# Editing a minibinder against a dTTP/UTP pyrophosphatase

The binder covers a mixed surface on the dTTP/UTP pyrophosphatase from Candidatus Cloacimonadota. A largely hydrophobic loop, running from a lysine to a serine, lies beside the start of a strand and the acidic end of a helix. The 63-residue minibinder met this surface with two helices and the loop between them.

Target sequence: MIHRFLENTKVVLASGSDRRRFLLQMMGVKPLVLPSSYAETPNGLPPAEQVIAHASAKARTVQQDLDPDCLVIGADTIVVIDKMILGKPRNAAEAREYLRLLSGRSHWVYTGICLLYKDHVSTGYRRTKVTFDSLTESDIEEYVATEEPMDKAGAYGIQGFGAQFITEIEGCYFNVMGFPLNLFYQLCREVMA

Starting binder: QYTPAEQRLIEIIYALLEYLNELERKAGGSSRHSKAGKENRKIRKALIDLLFKIREINERRQQ

In silico complex, binder last:
Amino acid sequence: MIHRFLENTKVVLASGSDRRRFLLQMMGVKPLVLPSSYAETPNGLPPAEQVIAHASAKARTVQQDLDPDCLVIGADTIVVIDKMILGKPRNAAEAREYLRLLSGRSHWVYTGICLLYKDHVSTGYRRTKVTFDSLTESDIEEYVATEEPMDKAGAYGIQGFGAQFITEIEGCYFNVMGFPLNLFYQLCREVMA
Amino acid sequence: QYTPAEQRLIEIIYALLEYLNELERKAGGSSRHSKAGKENRKIRKALIDLLFKIREINERRQQ
Repeated sequence: MIHRFLENTKVVLASGSDRRRFLLQMMGVKPLVLPSSYAETPNGLPPAEQVIAHASAKARTVQQDLDPDCLVIGADTIVVIDKMILGKPRNAAEAREYLRLLSGRSHWVYTGICLLYKDHVSTGYRRTKVTFDSLTESDIEEYVATEEPMDKAGAYGIQGFGAQFITEIEGCYFNVMGFPLNLFYQLCREVMA
Repeated sequence: QYTPAEQRLIEIIYALLEYLNELERKAGGSSRHSKAGKENRKIRKALIDLLFKIREINERRQQ
């Protein structure tokens, strides 16, 4: 179990995501949250490779300031539709554009995880298919007004107000939240072996 | 539960860490390897060690 595996380990989450912190806490892990200074830049890679590369860069940037006996967690989440990668919206207008693009369609959510522990590294990703109901302009305006979209890839969250838009998922729910817990546990066993 | 004084101290430490992040972003990523960048990393490490220490103190109080 995650809580026993990590009970004597200093855990650092190299992410400012409240959802990722919450999911770790739900598993009995109390990370120190240190948002990475790494600037996310499109790298032209396929989605799976991009989220792994960004998760790794975030973790390595934070690890440089830590003792080696810390477990450092990096993560990155993107939304993919029509070969477009949708990150966090820069403003409310972009959030509305993303929601119009996703409305009434299916898309993919990718999350990559990188774990660093001493000289060891483990990485992986998950993808999940998410299907939206058709959204009215009123739905989009009311949702953006909550500000919930602004810190989330694709301008939505499955936990909260955005839950009302989703008709189904195929894959891992926690991957859509931004932190696939089963993958995390597998990577923990690998990096600390 | 952190005390109000501990919560305030944690907030101040995170504000200092965010300021250091802003300096690094403005100077570009390679600045971490400069002489000034190495000094800023030592400051960041000390601030992070304080966060761990505050957590340790709080956890011992809860036992």

Nothing was tested at the bench: all structures and binding outcomes here are computed predictions. Each candidate was made by editing the working design, the best binder up to that point, and was compared with it.

## 1. Proline in place of Arg25

Arg25, in the binder's first helix, only grazed the target's Ser37. With proline there, the candidate ranked about level, and the edit was not kept. Pro25 had no lasting contact, the binder's Asn21 and Glu24 lost hold of Ser37, and its Tyr14 stopped resting against target Val33. Proline can distort a helix, which may explain these losses, though not why they cost so little.

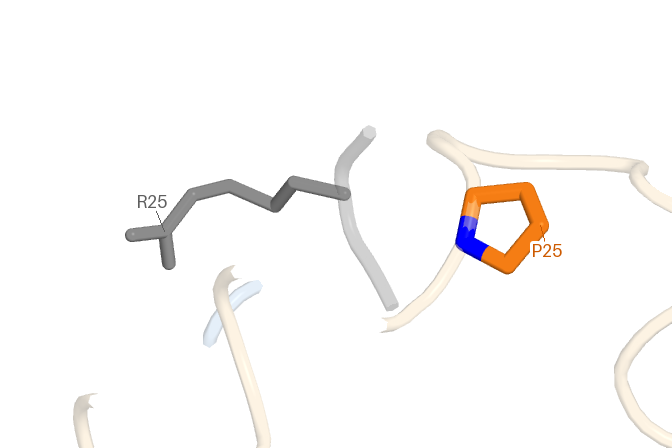
Proline (orange) in place of Arg25 (gray), with the old binder laid onto the new pose; target residues, blue in close-ups, are too distant to appear. Only one of the repeated predictions is pictured each time, with dashes for its possible hydrogen bonds; the description keeps to bonds found in a majority of the models.

## 2. Methionine in place of Tyr14, leucine in place of Ile48

Tyr14, in the first helix, lay against the target's Val33 and hydrogen-bonded to its backbone. Ile48, in the second, nestled against target Leu34 and Leu66. Predicted affinity was far lower with these edits, and no reliable binding position emerged. Methionine lacks tyrosine's hydroxyl and leucine branches differently from isoleucine, so either could have spoiled the fit.

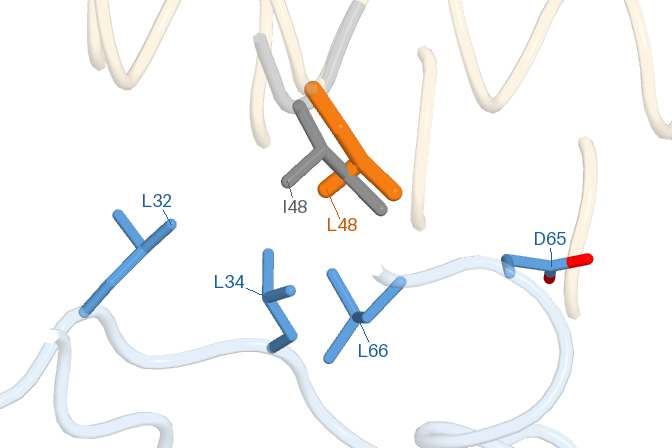
Leucine in place of Ile48, beside target Leu32, Leu34, Asp65 and Leu66.

## 3. Glutamine in place of Glu24, aspartate in place of Ile48

Glu24 hydrogen-bonded to the target's Ser37, while Ile48 occupied the patch formed by target Leu34 and Leu66. This candidate ranked much worse and could not be placed with confidence. Burying a charge among leucines is the likelier cause, although neither edit was tried alone.

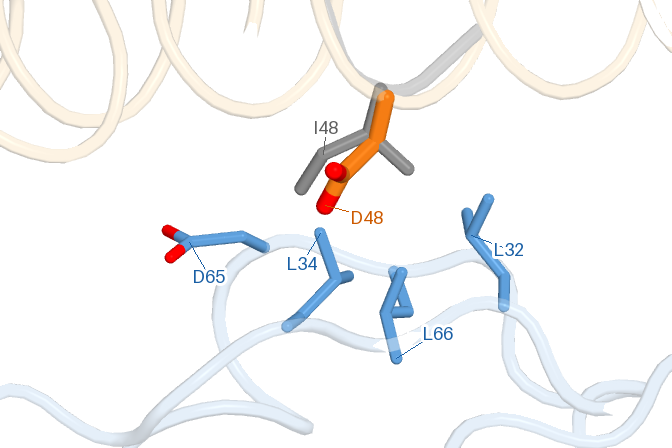
Aspartate in place of Ile48, laid onto the earlier pose near target Leu32, Leu34, Asp65 and Leu66.

## 4. Aspartate in place of Glu24

This edit shortened the side chain that hydrogen-bonded to target Ser37 while preserving its charge. Predicted affinity hardly moved, so the starting binder remained the working design. Asp24 merely brushed Ser37, suggesting that the hydrogen bond contributed little.

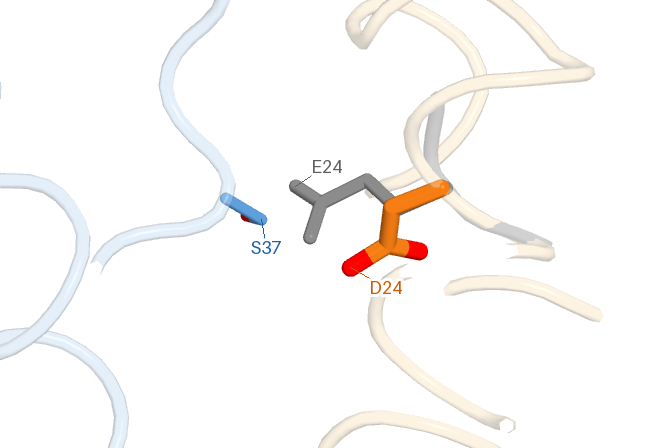
Aspartate in place of Glu24, next to target Ser37.

## 5. Leucine in place of Asn21

Asn21, in the first helix, also rested against the target's Ser37. The leucine candidate was predicted to bind about equally well and was set aside. Leu21 found no regular partner, Glu24 lost its hydrogen bond to Ser37, and the binder's Arg32 lost a salt bridge to target Asp65. These contacts seemed dispensable.

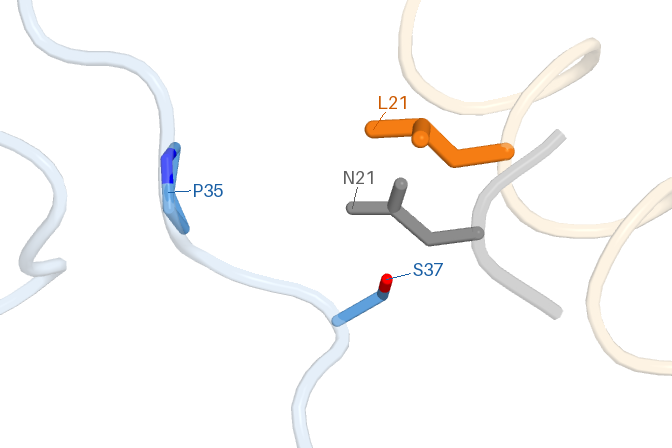
Leucine in place of Asn21, near target Pro35 and Ser37.

## 6. Arginine in place of Lys45, glutamate in place of Asn58

In the second helix, Lys45 formed a salt bridge with the target's Asp67, while Asn58 had no consistent contact. The modelled interaction got stronger, and this candidate became the working design.

Arg45 preserved the salt bridge, and Glu58 just reached target Lys30. The binder's Asp49 no longer sat close to the like-charged Asp67, and Glu24 now leaned against target Ser37. Better charge matching may explain the gain, but the credit cannot be divided between the edits.

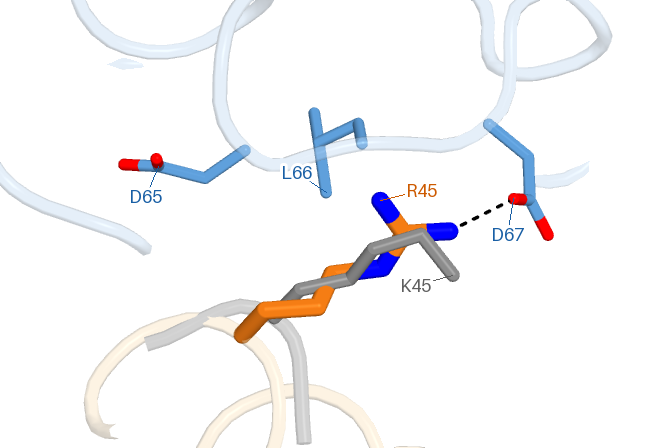
Arginine in place of Lys45, beside target Asp65, Leu66 and Asp67.

## 7. Histidines in place of Arg32 and Arg44

Arg32, in the binder's loop, lay against and hydrogen-bonded to target Gln64. Both it and Arg44, in the second helix, formed salt bridges with target Asp65. The candidate was predicted to bind worse. His32 lost steady contact, and His44 made only a hydrogen bond to Asp65. Shorter and mostly uncharged, histidine probably suited this acidic spot less well.

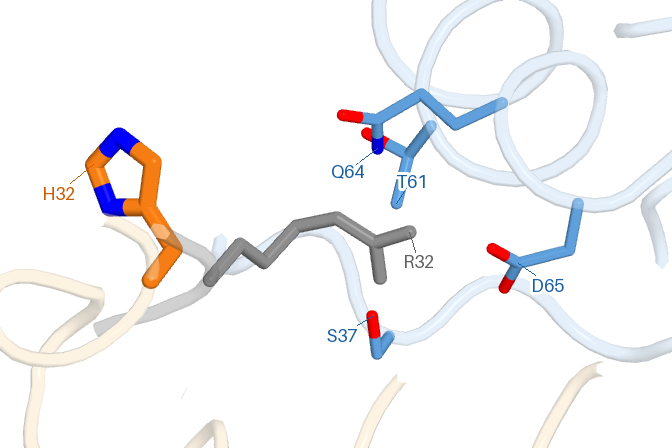
Histidine in place of Arg32, near target Ser37, Thr61, Gln64 and Asp65.

## 8. Tryptophan in place of Tyr14, glutamate in place of Arg45

Tyr14 engaged the target's Val33 and its backbone, and Arg45 paired with target Asp67. The modelled interaction got far weaker, leaving no trustworthy arrangement of the complex. Tryptophan is bulkier and has no hydroxyl, while glutamate would repel Asp67. Either change, or both, could have been responsible.

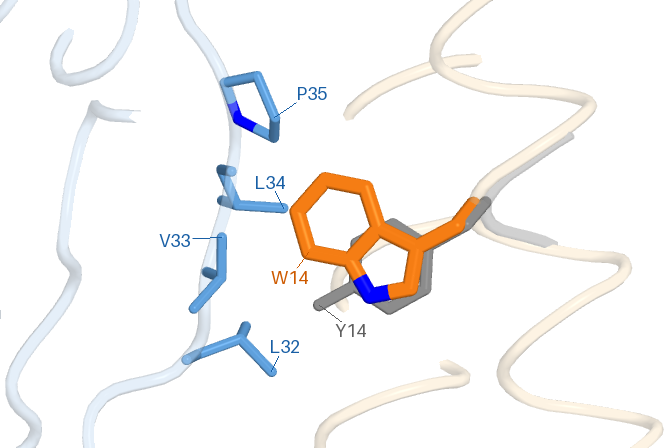
Tryptophan in place of Tyr14, laid onto the earlier pose along target Leu32, Val33, Leu34 and Pro35.

## 9. Tryptophan in place of Phe52

Phe52, in the second helix, sat against the target's Lys10, Leu32 and Cys70. Predicted affinity was higher with tryptophan, which was carried forward into the working design. Trp52 still touched Lys10 and Leu32 but exchanged Cys70 for Val12 in the target's strand. The larger ring probably covered this hydrophobic patch more fully.

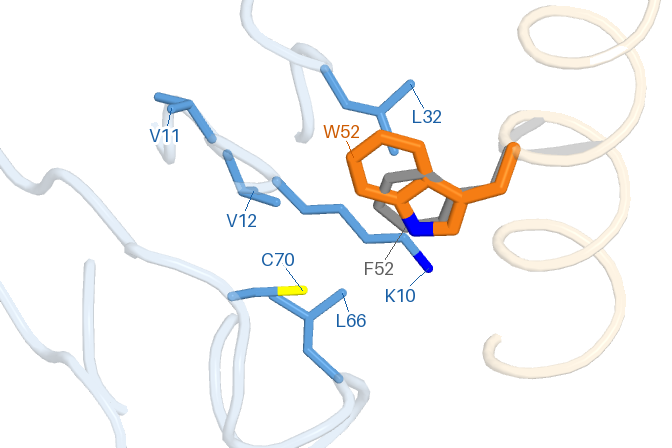
Tryptophan in place of Phe52, among target Lys10, Val11, Val12, Leu32, Leu66 and Cys70.

## 10. Lysine in place of Gln7

Gln7, early in the first helix, had no persistent contact with the target. The ranking was essentially unchanged with lysine, and the edit was dropped. Lys7 found no partner either, so its charge presumably had little to act on.

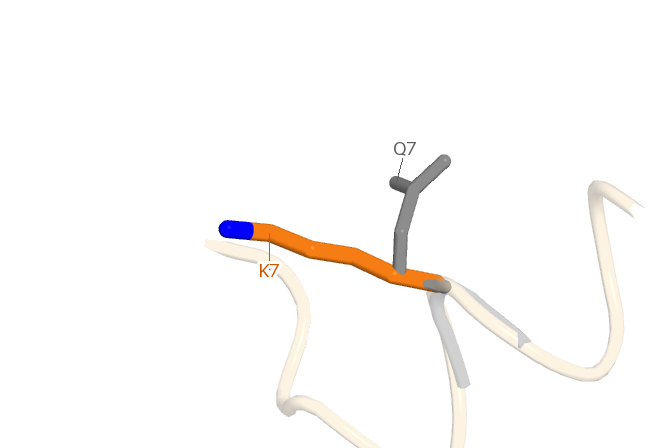
Lysine in place of Gln7, with no target residue near enough to show.

## 11. Glutamine in place of Asn21, alanine in place of Arg41

In the working design, Asn21 touched target Ser37 and hydrogen-bonded to the backbone of target Pro35. Arg41, in the second helix, only skimmed target Asp65. The candidate ranked much the same and was not adopted. Gln21 reproduced the asparagine's contacts and Ala41 stayed marginal, though Glu24 lost its hydrogen bond to Ser37. Keeping an amide at position 21 probably limited the disturbance.

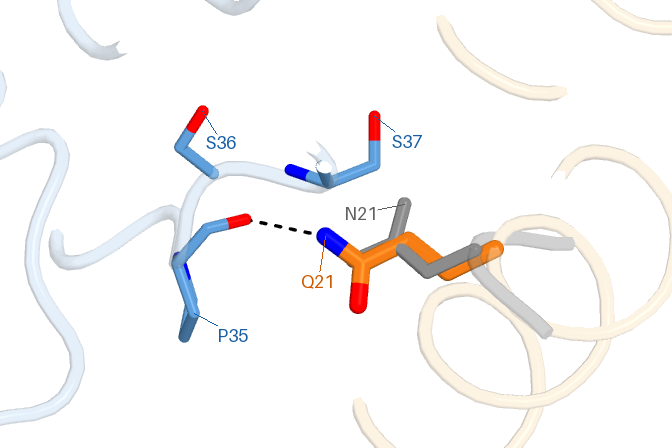
Glutamine in place of Asn21, beside target Pro35, Ser36 and Ser37.

## 12. Aspartate in place of Glu24

This edit returned in the updated working design, where Glu24 still hydrogen-bonded to target Ser37. Once more the modelled interaction held about steady, and glutamate stayed. Asp24 scarcely reached the serine, further evidence that this bond mattered little.

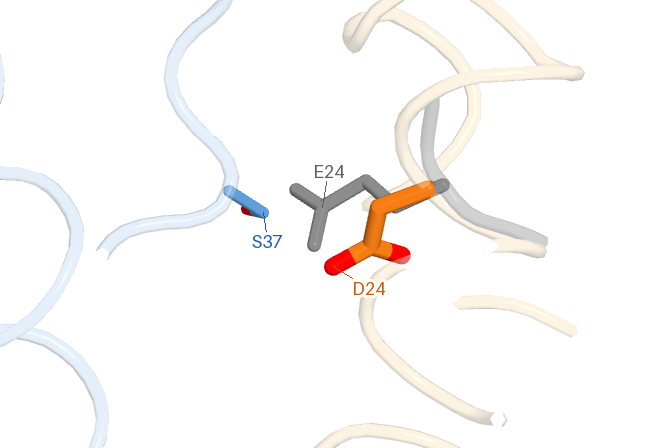
Aspartate in place of Glu24, shown with target Ser37.

## 13. Threonine in place of Arg44, tyrosine in place of Arg55

Arg44 lay against target Asp65 in a salt bridge. Arg55, further along the second helix, rested on target Lys30 and hydrogen-bonded to the backbone of Lys30 and Pro31. The candidate was predicted to bind far worse, and its position on the target was uncertain. Threonine cannot form a salt bridge, and tyrosine is unlikely to reproduce arginine's backbone bonds, so both edits were suspect.

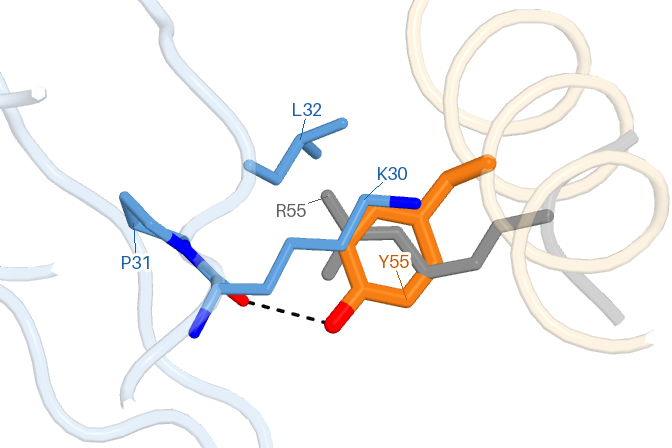
Tyrosine in place of Arg55, near target Lys30, Pro31 and Leu32.

## 14. Aspartate in place of Leu51

Leu51, in the second helix, pressed against the target's Leu32. This single edit left predicted affinity much lower, with no dependable bound structure. Aspartate probably paid heavily for shedding water against a leucine that offered no polar partner.

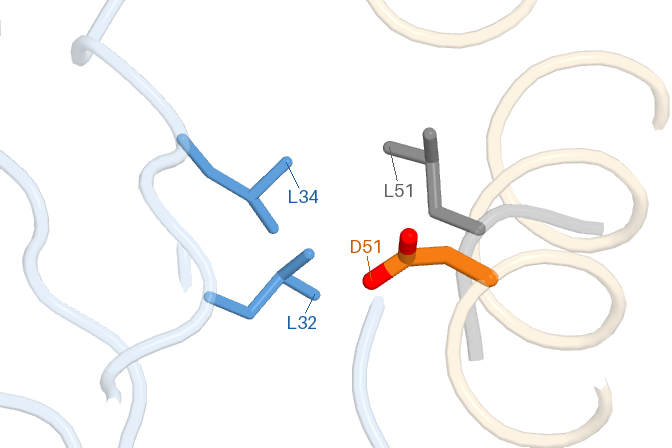
Aspartate in place of Leu51, near target Leu32 and Leu34.

## 15. Phenylalanine in place of Arg55

Here only Arg55 changed, the residue bonded to the backbone of target Lys30 and Pro31. The candidate ranked far worse. Phe55 still lay against Lys30, but its ring could not donate hydrogen bonds. Side-chain contact alone was apparently no substitute for those bonds, which also fits the tyrosine result in candidate 13.

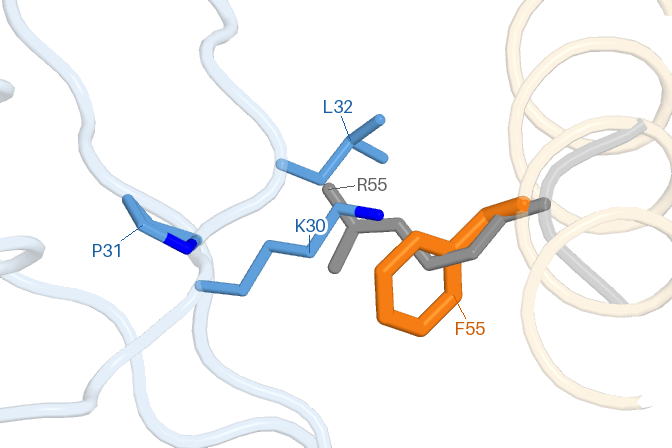
Phenylalanine in place of Arg55, beside target Lys30, Pro31 and Leu32.

## 16. Arginines in place of Glu24 and Glu39

Glu24 hydrogen-bonded to target Ser37, whereas Glu39, in the second helix, made no sustained contact. With both charges reversed, the candidate was predicted to bind better and became the working design.

Arg24 lay against Ser37 and formed a salt bridge with target Asp65, while Arg32 gave up its own bridge to that residue. The binder's Arg25 also settled against Ser37. Arg39 remained without a partner, making Arg24 the likelier contributor, although the edits were not tested separately.

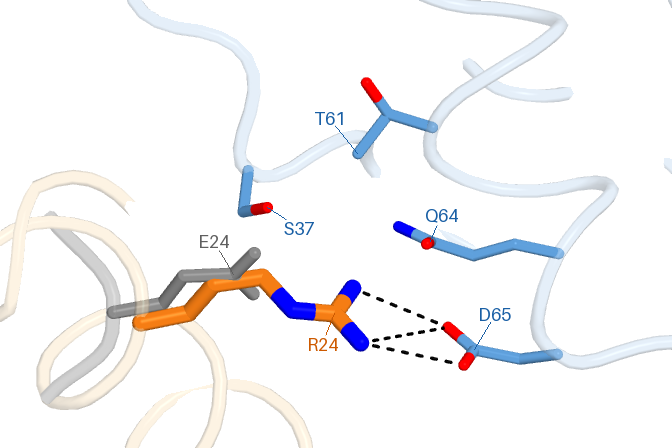
Arginine in place of Glu24, among target Ser37, Thr61, Gln64 and Asp65.

## The final design

Candidate 16 was the best overall, ranking far better than the start, with a confidently predicted interface. It carried the edits to Arg24, Arg39, Arg45, Trp52 and Glu58, the last now forming a salt bridge with target Lys30.

Final binder: QYTPAEQRLIEIIYALLEYLNELRRKAGGSSRHSKAGKRNRKIRRALIDLLWKIREIEERRQQ

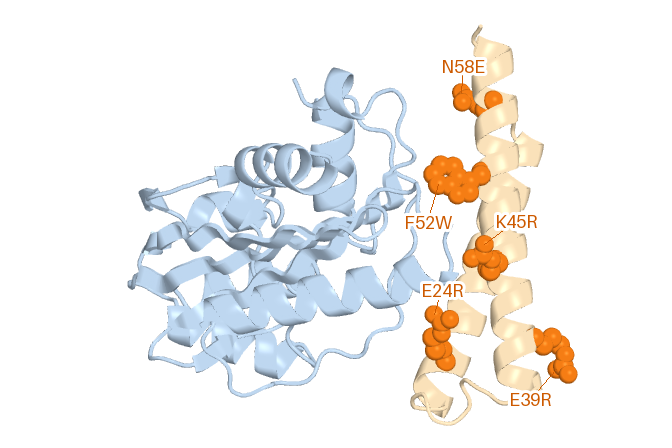
The final complex, with the target pale blue, the binder pale orange and the side chains that differ from the start as orange spheres.

## What this target wants from a binder

The predictions favor a hydrophobic center: binder Ile48 against target Leu34 and Leu66, Leu51 against Leu32, and a large ring, Trp52, reaching Val12. They also favor hydrogen bonds to the target's loop backbone, from Arg55 to Lys30 and Pro31 and from Tyr14 to Val33. Tyr14 and Ile48 were only changed alongside other residues, so their individual importance is less certain.

Around that center, the predictions favor complementary charges, with binder arginines at 24, 44 and 45 facing target Asp65 and Asp67, and perhaps glutamate at 58 facing Lys30. Binder positions 7, 21, 25 and 41 tolerated the edits tried.

The clearest things to avoid are an acidic residue at binder position 51 and an aromatic ring in place of Arg55. Paired edits also caution against burying charge at 48 and removing the positive charges that face the target's aspartates.